The target is a chemotaxis protein from Bradyrhizobium.

Target sequence: MMSKFFVAGTFALASMPAVIAQQQYGNAIEARAMLERVVAGIEADPGETISQINKGDPKFSDRDLYPTCAGPDGKMVANPNPARLGIVQKDSKDASGKPYGEELARAQEGVVTEVSFLSPRPGADKTPVQKTAFVTKISGYICLVGYAP

Starting nanobody, numbered sequentially along the chain: QVQLVESGGGLVQAGGSLRLSCAASERIEDFWFMGWFRQAPGKEREFVAAISTRGGFTDYADSVKGRFTISRDNNKNTISLQMNSLKPEDTAVYYCAASDDFFFSPSVNLFDHWGQGTQVTVSS

Modelled complex:
């Protein structure tokens, strides 16, 4: 029972893509992809897209990745933190005093740019890190998705 | 439980000065921002000034810019508001507030802790 005819394996020694455990935090590629979903959503139905963001729909909630949007009047209409709804986006600053809200307000229709600011990661360690957001303007809405490297 | 206690309010003539102080029950570095809001009778509570607890960032409402100065003393766990060139429209209850949010905006909604307030009355 020990001597069996061995069928030669059909496996080539082709390099398999590395299996990488999903990182705890979102990366730039994932953040940009989420922003593209926001753009498509706002173009199709701004009201439903805003509702989905505010309810934490899985299309717009992935680990530490989430979008935020200001409406055409410059006030926040989409943010998973309800305390931020209605705030003038242009007035936003980080704790170092960087006026990143003014940088967001320079967004142009259909043009994706990057805005950086300090932010703590989620969790117990509140040490601020450099966060980068992809920002664009869609139908008068200014939307962004940030990631930390 | 965080406690914020204001002092220094009172009655003052127009053009005069007052200095408000706010003592926190814990280290002010436990917050990201502290500030002052005010509420006149029949009006909504409005932003006056804010200061970061660890940096040099300050912000002021346009109506007080140039007349009011916010400062902090981390060793005493206090913030202060120096109010110069006071006007009758500065009459209000002044509230000390603190925020756990890293991102500043001059909105009541983002401040998590509040004092009981101190009255400032500016007579003409």
């Amino acid at each position: 029972m020990m001597s069996k005819f061995f069928v030669a394996g059909t496996f080539a020694l082709a390099s398999m893509p590395a299996v990488i455990a999903q990182q705890q935090y979102g990366n730039a590629i994932e953040a940009r992809a989420m922003l593209e979903r926001v753009v498509a959503g706002i173009e199709a139905d701004p009201g439903e897209t805003i509702s989905q963001i505010n309810k934490g729909d899985p299309k717009f909630s992935d680990r530490d990745l989430y979008p935020t949007c200001a409406g055409p009047d410059g006030k926040m209409v989409a943010n998973p933190n309800p305390a931020r709804l209605g705030i003038v986006q242009k007035d936003s600053k980080d704790a170092s005093g960087k006026p990143y809200g003014e940088e967001l307000a320079r967004a142009q229709e259909g043009v994706v740019t990057e805005v950086s600011f300090l932010s703590p990661r989620p969790g117990a360690d509140k040490t601020p890190v450099q966060k980068t957001a992809f920002v664009t303007k869609i139908s008068g809405y200014i939307c962004l998705v940030g990631y930390a490297p | 439980q965080v406690q914020l206690v204001e002092s220094g309010g009172g009655l003052v003539q127009a053009g005069g000065s007052l200095r408000l102080s706010c003592a926190a029950s814990e280290r002010i570095e436990d917050f990201w921002f502290m500030g002052w809001f005010r509420q006149a009778p029949g009006k909504e509570r409005e932003f006056v000034a804010a200061i970061s607890t660890r940096g040099g960032f300050t912000d002021y409402a346009d109506s007080v810019k140039g007349r009011f100065t916010i400062s902090r003393d981390n060793n005493k766990n206090t913030i202060s508001l120096q109010m110069n060139s006071l006007k009758p429209e500065d009459t209000a209850v002044y509230y000390c507030a603190a925020s756990d949010d890293f991102f500043f905006s001059p909105s009541v909604n983002l401040f998590d802790h509040w004092g009981q307030g101190t009255q400032v009355t500016v007579s003409s």

Nothing here was measured in a lab: the structures are predicted, and each effect is judged by a computed score for the interface.

Trial 1. What does the swap F102L, in the binder's CDR3, do to the starting design?

Result: It is predicted to bind far more weakly, so the starting design stays. F102 lies against target D94, A95, L118, S119, P120 and P128. Leucine adds a backbone hydrogen bond with A95 but loses D94 and L118. The binder's neighbouring F103 also trades target D94, F117 and S119 for I87 and S92, so the cost may extend beyond one side chain.

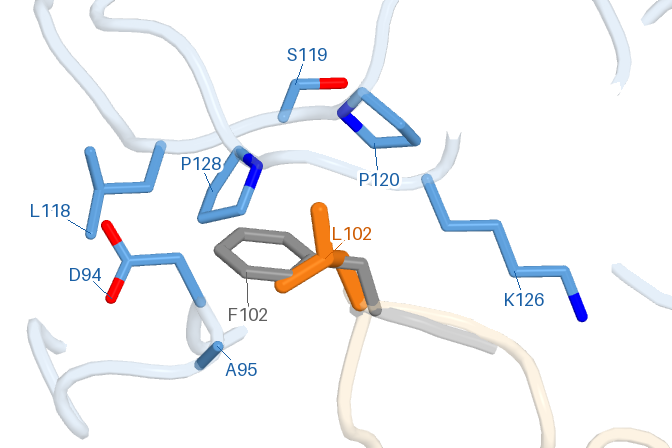
F102L, with the old side chain in gray, the new one in orange, and target residues including D94, A95, L118 and P120 in blue. Here and below, any dashes link polar atoms that lie close in one sampled model; a bond that most other predictions lack is treated as absent in the text.

Trial 2. How does a flexible methionine fare at the same position, in F102M?

Result: It is inferior by the score and is dropped. Methionine keeps most of the ring's partners and adds a backbone hydrogen bond with target A95. However, binder positions 102 and 103 both lose target D94, and binder F33 loses A95, which may account for the decline.

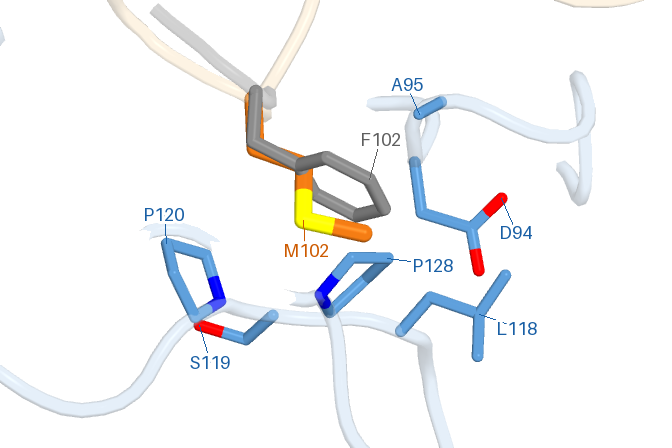
F102M beside target D94, A95, L118, S119, P120 and P128.

Trial 3. What happens when the adjacent CDR3 ring is replaced, in F103L?

Result: The design is predicted to bind more tightly and becomes the best design so far. F103 touched target R84, D94, Y100, F117 and S119, whereas leucine sits against R84, I87 and S92. Binder W32 gains target P120 and K126, and binder F57 gains target S96, although F102 loses some packing. The benefit may come from this wider resettling of the binder's loops.

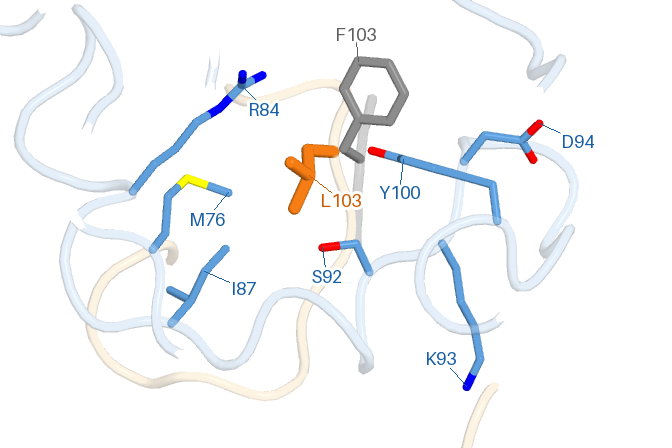
F103L among target R84, I87, S92, D94 and Y100.

Trial 4. With L103 carried forward, what is the effect of F57Y in CDR2?

Result: Predicted binding is weaker, and F57 stays. Both rings rest against target K93, S96 and G97, so the contacts do not explain why the added hydroxyl is unfavorable.

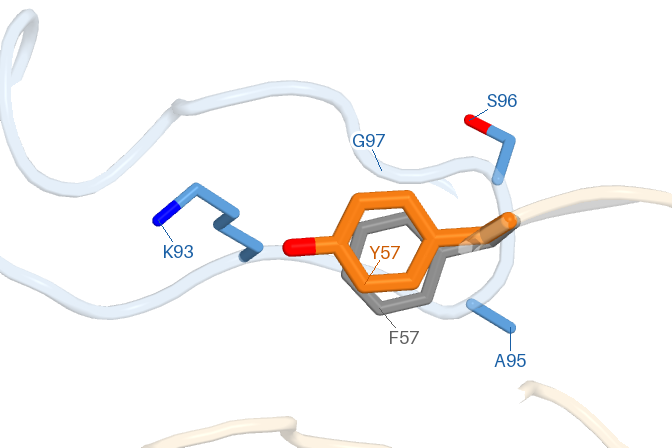
F57Y next to target K93, A95, S96 and G97.

Trial 5. How does a positive charge in CDR3, from L103R, compare with the best design so far?

Result: It is far inferior by the score, so leucine remains. The binder takes a different pose. Where leucine met target R84, I87 and S92, arginine hydrogen-bonds to the backbone of target R63 and touches P80 and P122. A long cationic side chain probably fits poorly in a partly nonpolar site that already holds an arginine.

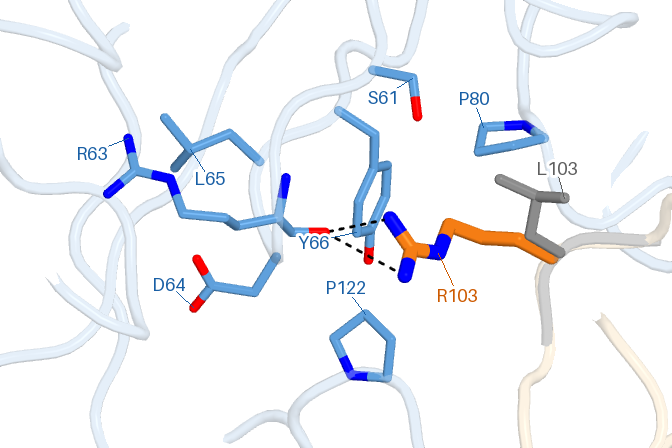
L103R, with the old binder laid onto the new pose, near target R63, P80 and P122.

Trial 6. What follows from making two CDR3 swaps together, D101S/F104L?

Result: The pair is predicted to bind far more weakly and is discarded. Binder D101 had a salt bridge with target R84 and a hydrogen bond to N81, while binder F104 held target K93 through packing and a backbone hydrogen bond. The variant cannot be placed reliably on the target. Losing the charge pair is a plausible cause, but the two swaps cannot be separated.

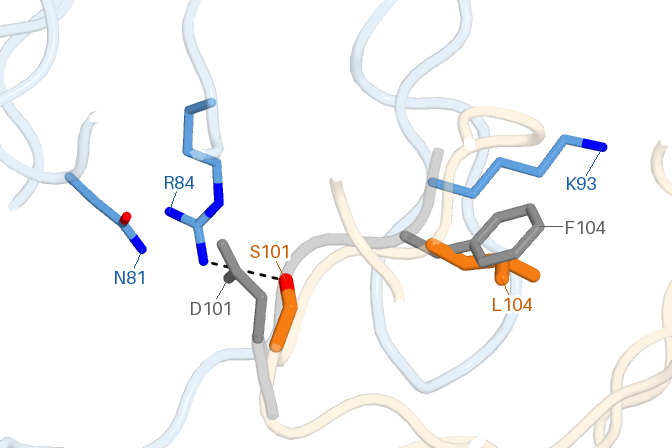
D101S/F104L with target N81, R84 and K93.

Trial 7. How does F33V/P106L, spanning CDR1 and CDR3, turn out?

Result: By the score it is far inferior, and neither swap is kept. Binder F33 lay against target A95, and binder P106 only grazed target D91. No dependable binding arrangement emerges afterwards. Valine may be too short, or the loop may need proline's rigidity, or both.

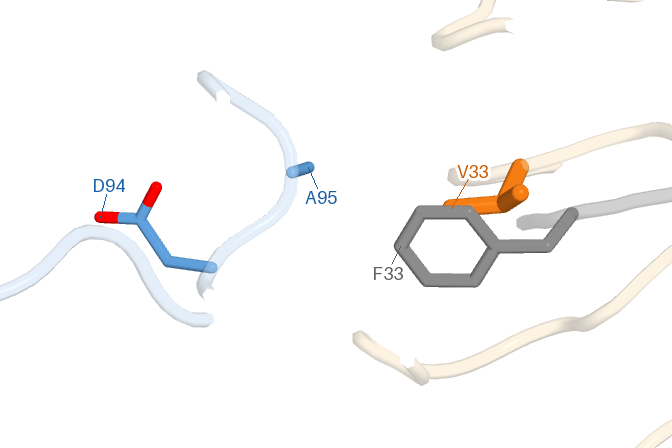
The F33V swap near target D94 and A95.

Trial 8. What does S105N/L110A do, lengthening one CDR3 side chain and shortening another?

Result: It is superior by the score and becomes the best design so far. S105 only brushed target I87, whereas asparagine packs against it and hydrogen-bonds to target S92 and the backbone of V88. Alanine gives up most of L110's contact with target A83, R84 and I87. Elsewhere, binder F102 regains target A95, L118 and P128, while binder W32, F57 and D101 shed some contacts. An amide reaching the target loop's polar groups is an appealing explanation, though neither swap is tested alone.

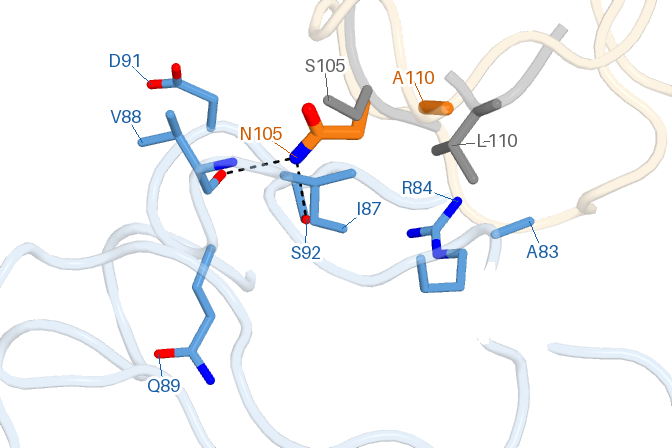
S105N/L110A along target A83, R84, I87, V88 and S92.

Trial 9. With N105 and A110 now included, what does G56K in CDR2 do?

Result: The score is essentially unchanged, and G56 is retained. Neither glycine nor lysine makes lasting contact with the target, which probably explains why the extra size and charge matter so little.

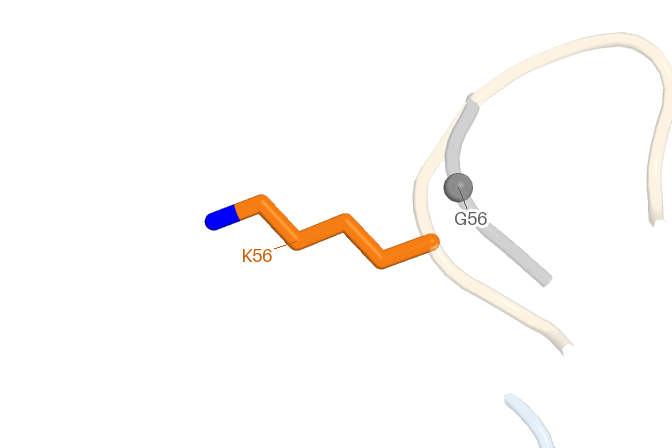
G56K, with no target residue near enough to be drawn.

Trial 10. How does the design respond to N105H/N109V in CDR3?

Result: Predicted binding is far weaker, so both asparagines stay. Histidine keeps contact with target I87 and a hydrogen bond to S92, but loses the bond to the V88 backbone. Valine touches target I87 in place of N109's hydrogen bond to the L85 backbone. Binder L103 also loses its backbone bond to target R84, and binder S107 leaves I87. Together, these changes suggest that hydrogen bonds along this stretch of the target matter, without showing which swap costs more.

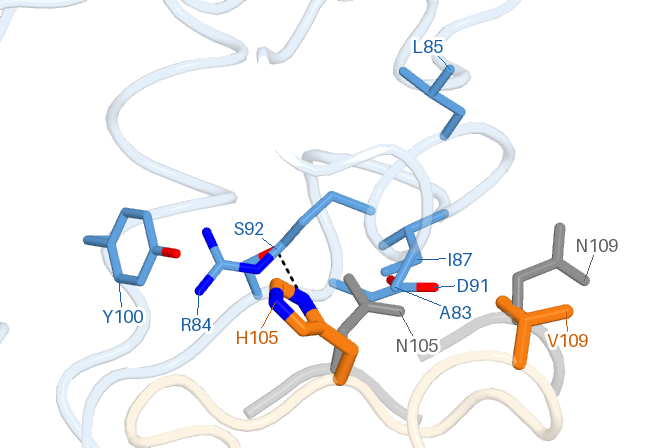
N105H/N109V beside target R84, L85, I87 and S92.

Trial 11. What comes of a larger ring in CDR3, with F102W?

Result: It is about level by the score and is not adopted. Tryptophan keeps target S119 and P120 and adds F117, but loses A95, L118 and P128. Binder W32 gains target P120, and binder D112 forms a salt bridge with target R84. The gains and losses may roughly cancel.

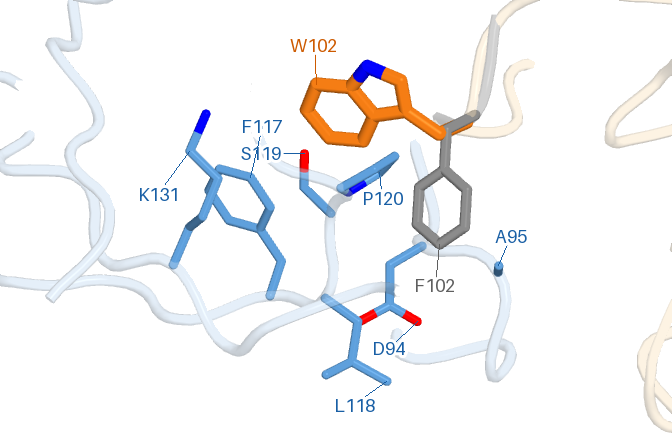
F102W near target A95, F117, L118, S119 and P120.

Trial 12. Where does the CDR3 pair F104L/P106Y stand against the best design so far?

Result: It is far inferior by the score and is set aside. Leucine preserves F104's packing and backbone hydrogen bond with target K93. Tyrosine exchanges proline's contact with target D91 for a hydrogen bond to K93, while binder F57 loses that lysine and binder L103 loses its backbone bond to target R84. Altered loop shape could be responsible. Positions 104 and 106 each appeared in an earlier unfavorable pair, but neither has been changed alone.

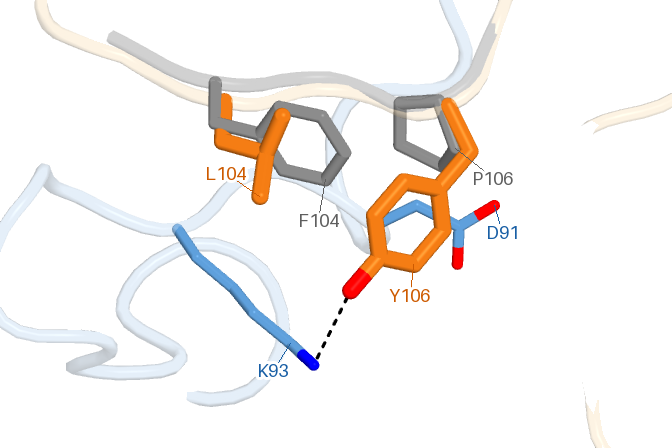
F104L/P106Y with target D91 and K93.

Trial 13. What does a bulky side chain do further along CDR3, in N109W?

Result: The variant is predicted to bind more weakly, and N109 stays. Asparagine's hydrogen bond to the backbone of target L85 gives way to packing against target G86. As with valine, a nonpolar contact appears to be a poor substitute for that bond.

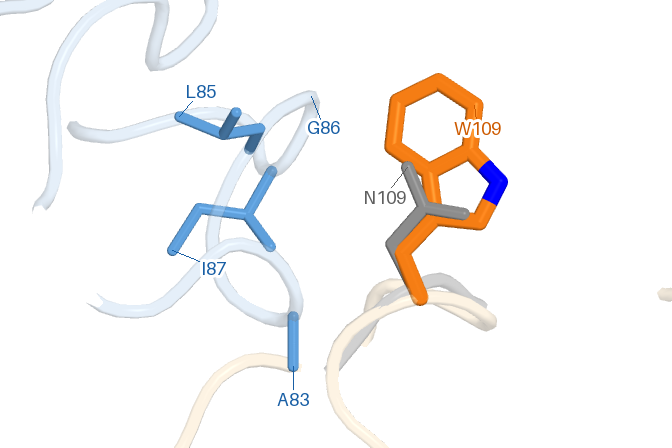
N109W alongside target A83, L85, G86 and I87.

Trial 14. How does D59Y, exchanging an acid for an aromatic residue in CDR2, perform?

Result: It is predicted to bind far more weakly, so D59 is kept. Aspartate forms a salt bridge with target K93, whereas tyrosine merely leans on it. Binder F57 also loses K93 and picks up target S96, and binder F102 gains a backbone bond with target A95. These additions apparently cannot make up for leaving the lysine without its opposite charge.

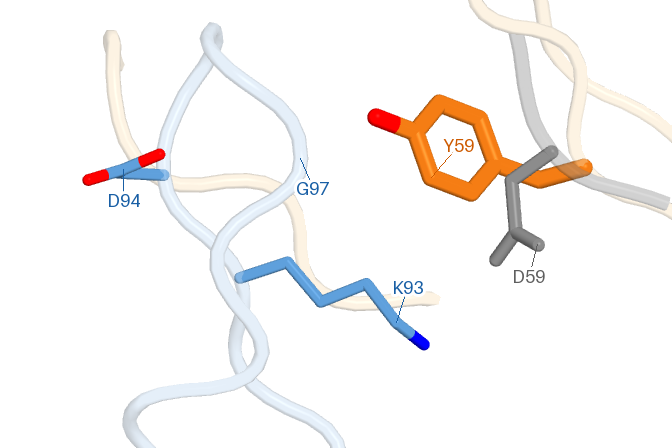
D59Y near target K93, D94 and G97.

Trial 15. What happens if L103F restores the original CDR3 residue in the present design?

Result: The two are roughly equal by the score, and leucine stays. By now L103 touches target D94, Y100 and F117. Phenylalanine keeps these and adds S119. Its backbone bond to target R84 is absent, but binder N109 and D112 engage that arginine instead. Leucine's advantage in trial 3 therefore seems to depend on the surrounding sequence.

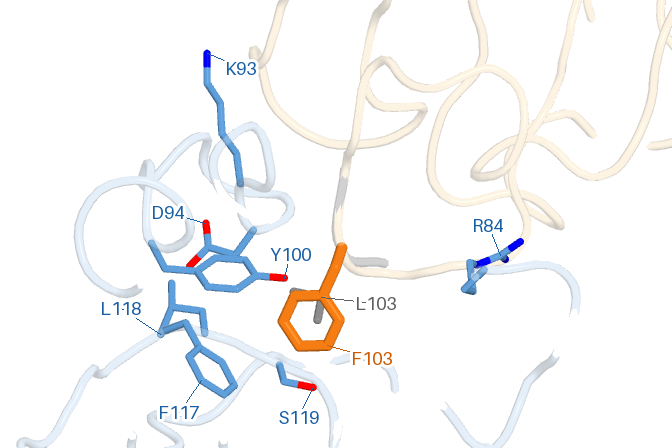
L103F among target R84, D94, Y100, F117 and S119.

Trial 16. What is the effect of removing a CDR3 side chain altogether, with F102G?

Result: It is superior by the score and is carried forward. F102 lay against target A95, L118, S119, P120 and P128, while glycine only skims A95 and P120. Binder W32 gains target P120, binder L103 gains target S119, and the backbone bond to target R84 passes from L103 to binder N109. Glycine may let the loop settle in a way that leucine, methionine and the aromatic residues do not. Leucine and methionine were tried in the starting design, however, so the surroundings may also contribute.

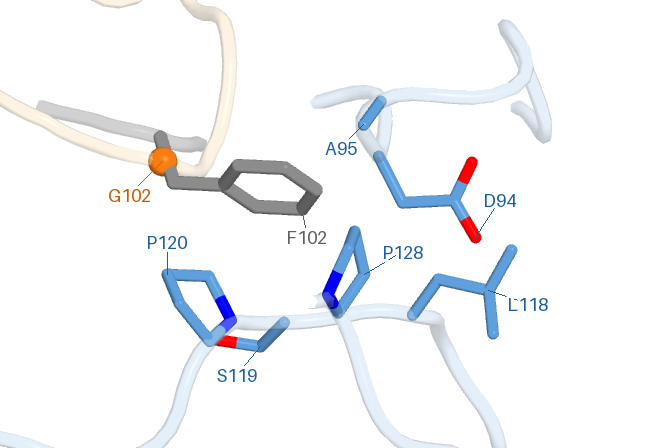
F102G beside target A95, L118, S119, P120 and P128.

The best design overall carries F102G/F103L/S105N/L110A and is predicted to bind far more tightly than the starting nanobody, with a confidently modelled interface.

Final sequence: QVQLVESGGGLVQAGGSLRLSCAASERIEDFWFMGWFRQAPGKEREFVAAISTRGGFTDYADSVKGRFTISRDNNKNTISLQMNSLKPEDTAVYYCAASDDGLFNPSVNAFDHWGQGTQVTVSS

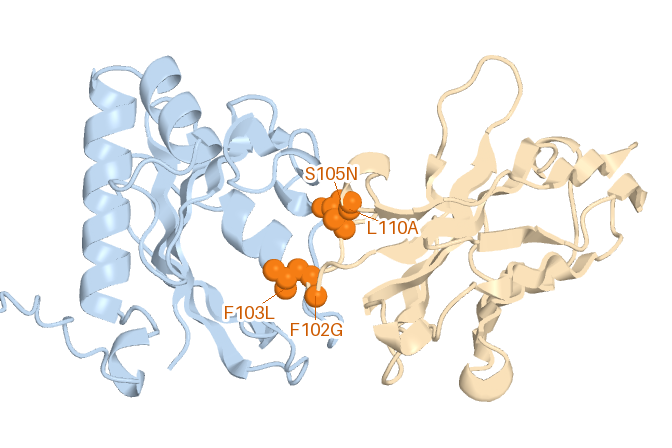
The whole final complex, with the target in pale blue, the binder in pale orange, and the side chains that differ from the start as orange spheres.

Against this target, the predictions favor acidic partners for its basic residues: binder D59 for target K93, and binder D101 and D112 for target R84. The case for D59 is clearest, since it was changed alone. Target K93 is also flanked by binder F57 and F104, and phenylalanine is preferred to tyrosine at 57.

Along the target stretch from L85 to S92, the predictions favor compact hydrogen-bonding side chains, with binder N105, S107 and N109 all reaching the target's backbone. Binder position 103 suits a hydrophobic residue, leucine or phenylalanine, against target Y100 and F117. Position 102 does best as glycine in the final setting, where binder W32 covers target P120 and P128 and binder F33 covers target A95. Alanine is accommodated at 110, and lysine makes little difference at 56.

The predictions argue against arginine at binder position 103, tyrosine at 59, tryptophan at 109 and, at least in the starting design, leucine or methionine at 102. They also favor leaving binder F33, D101, F104, N105 and P106 in place, although that evidence comes only from paired swaps.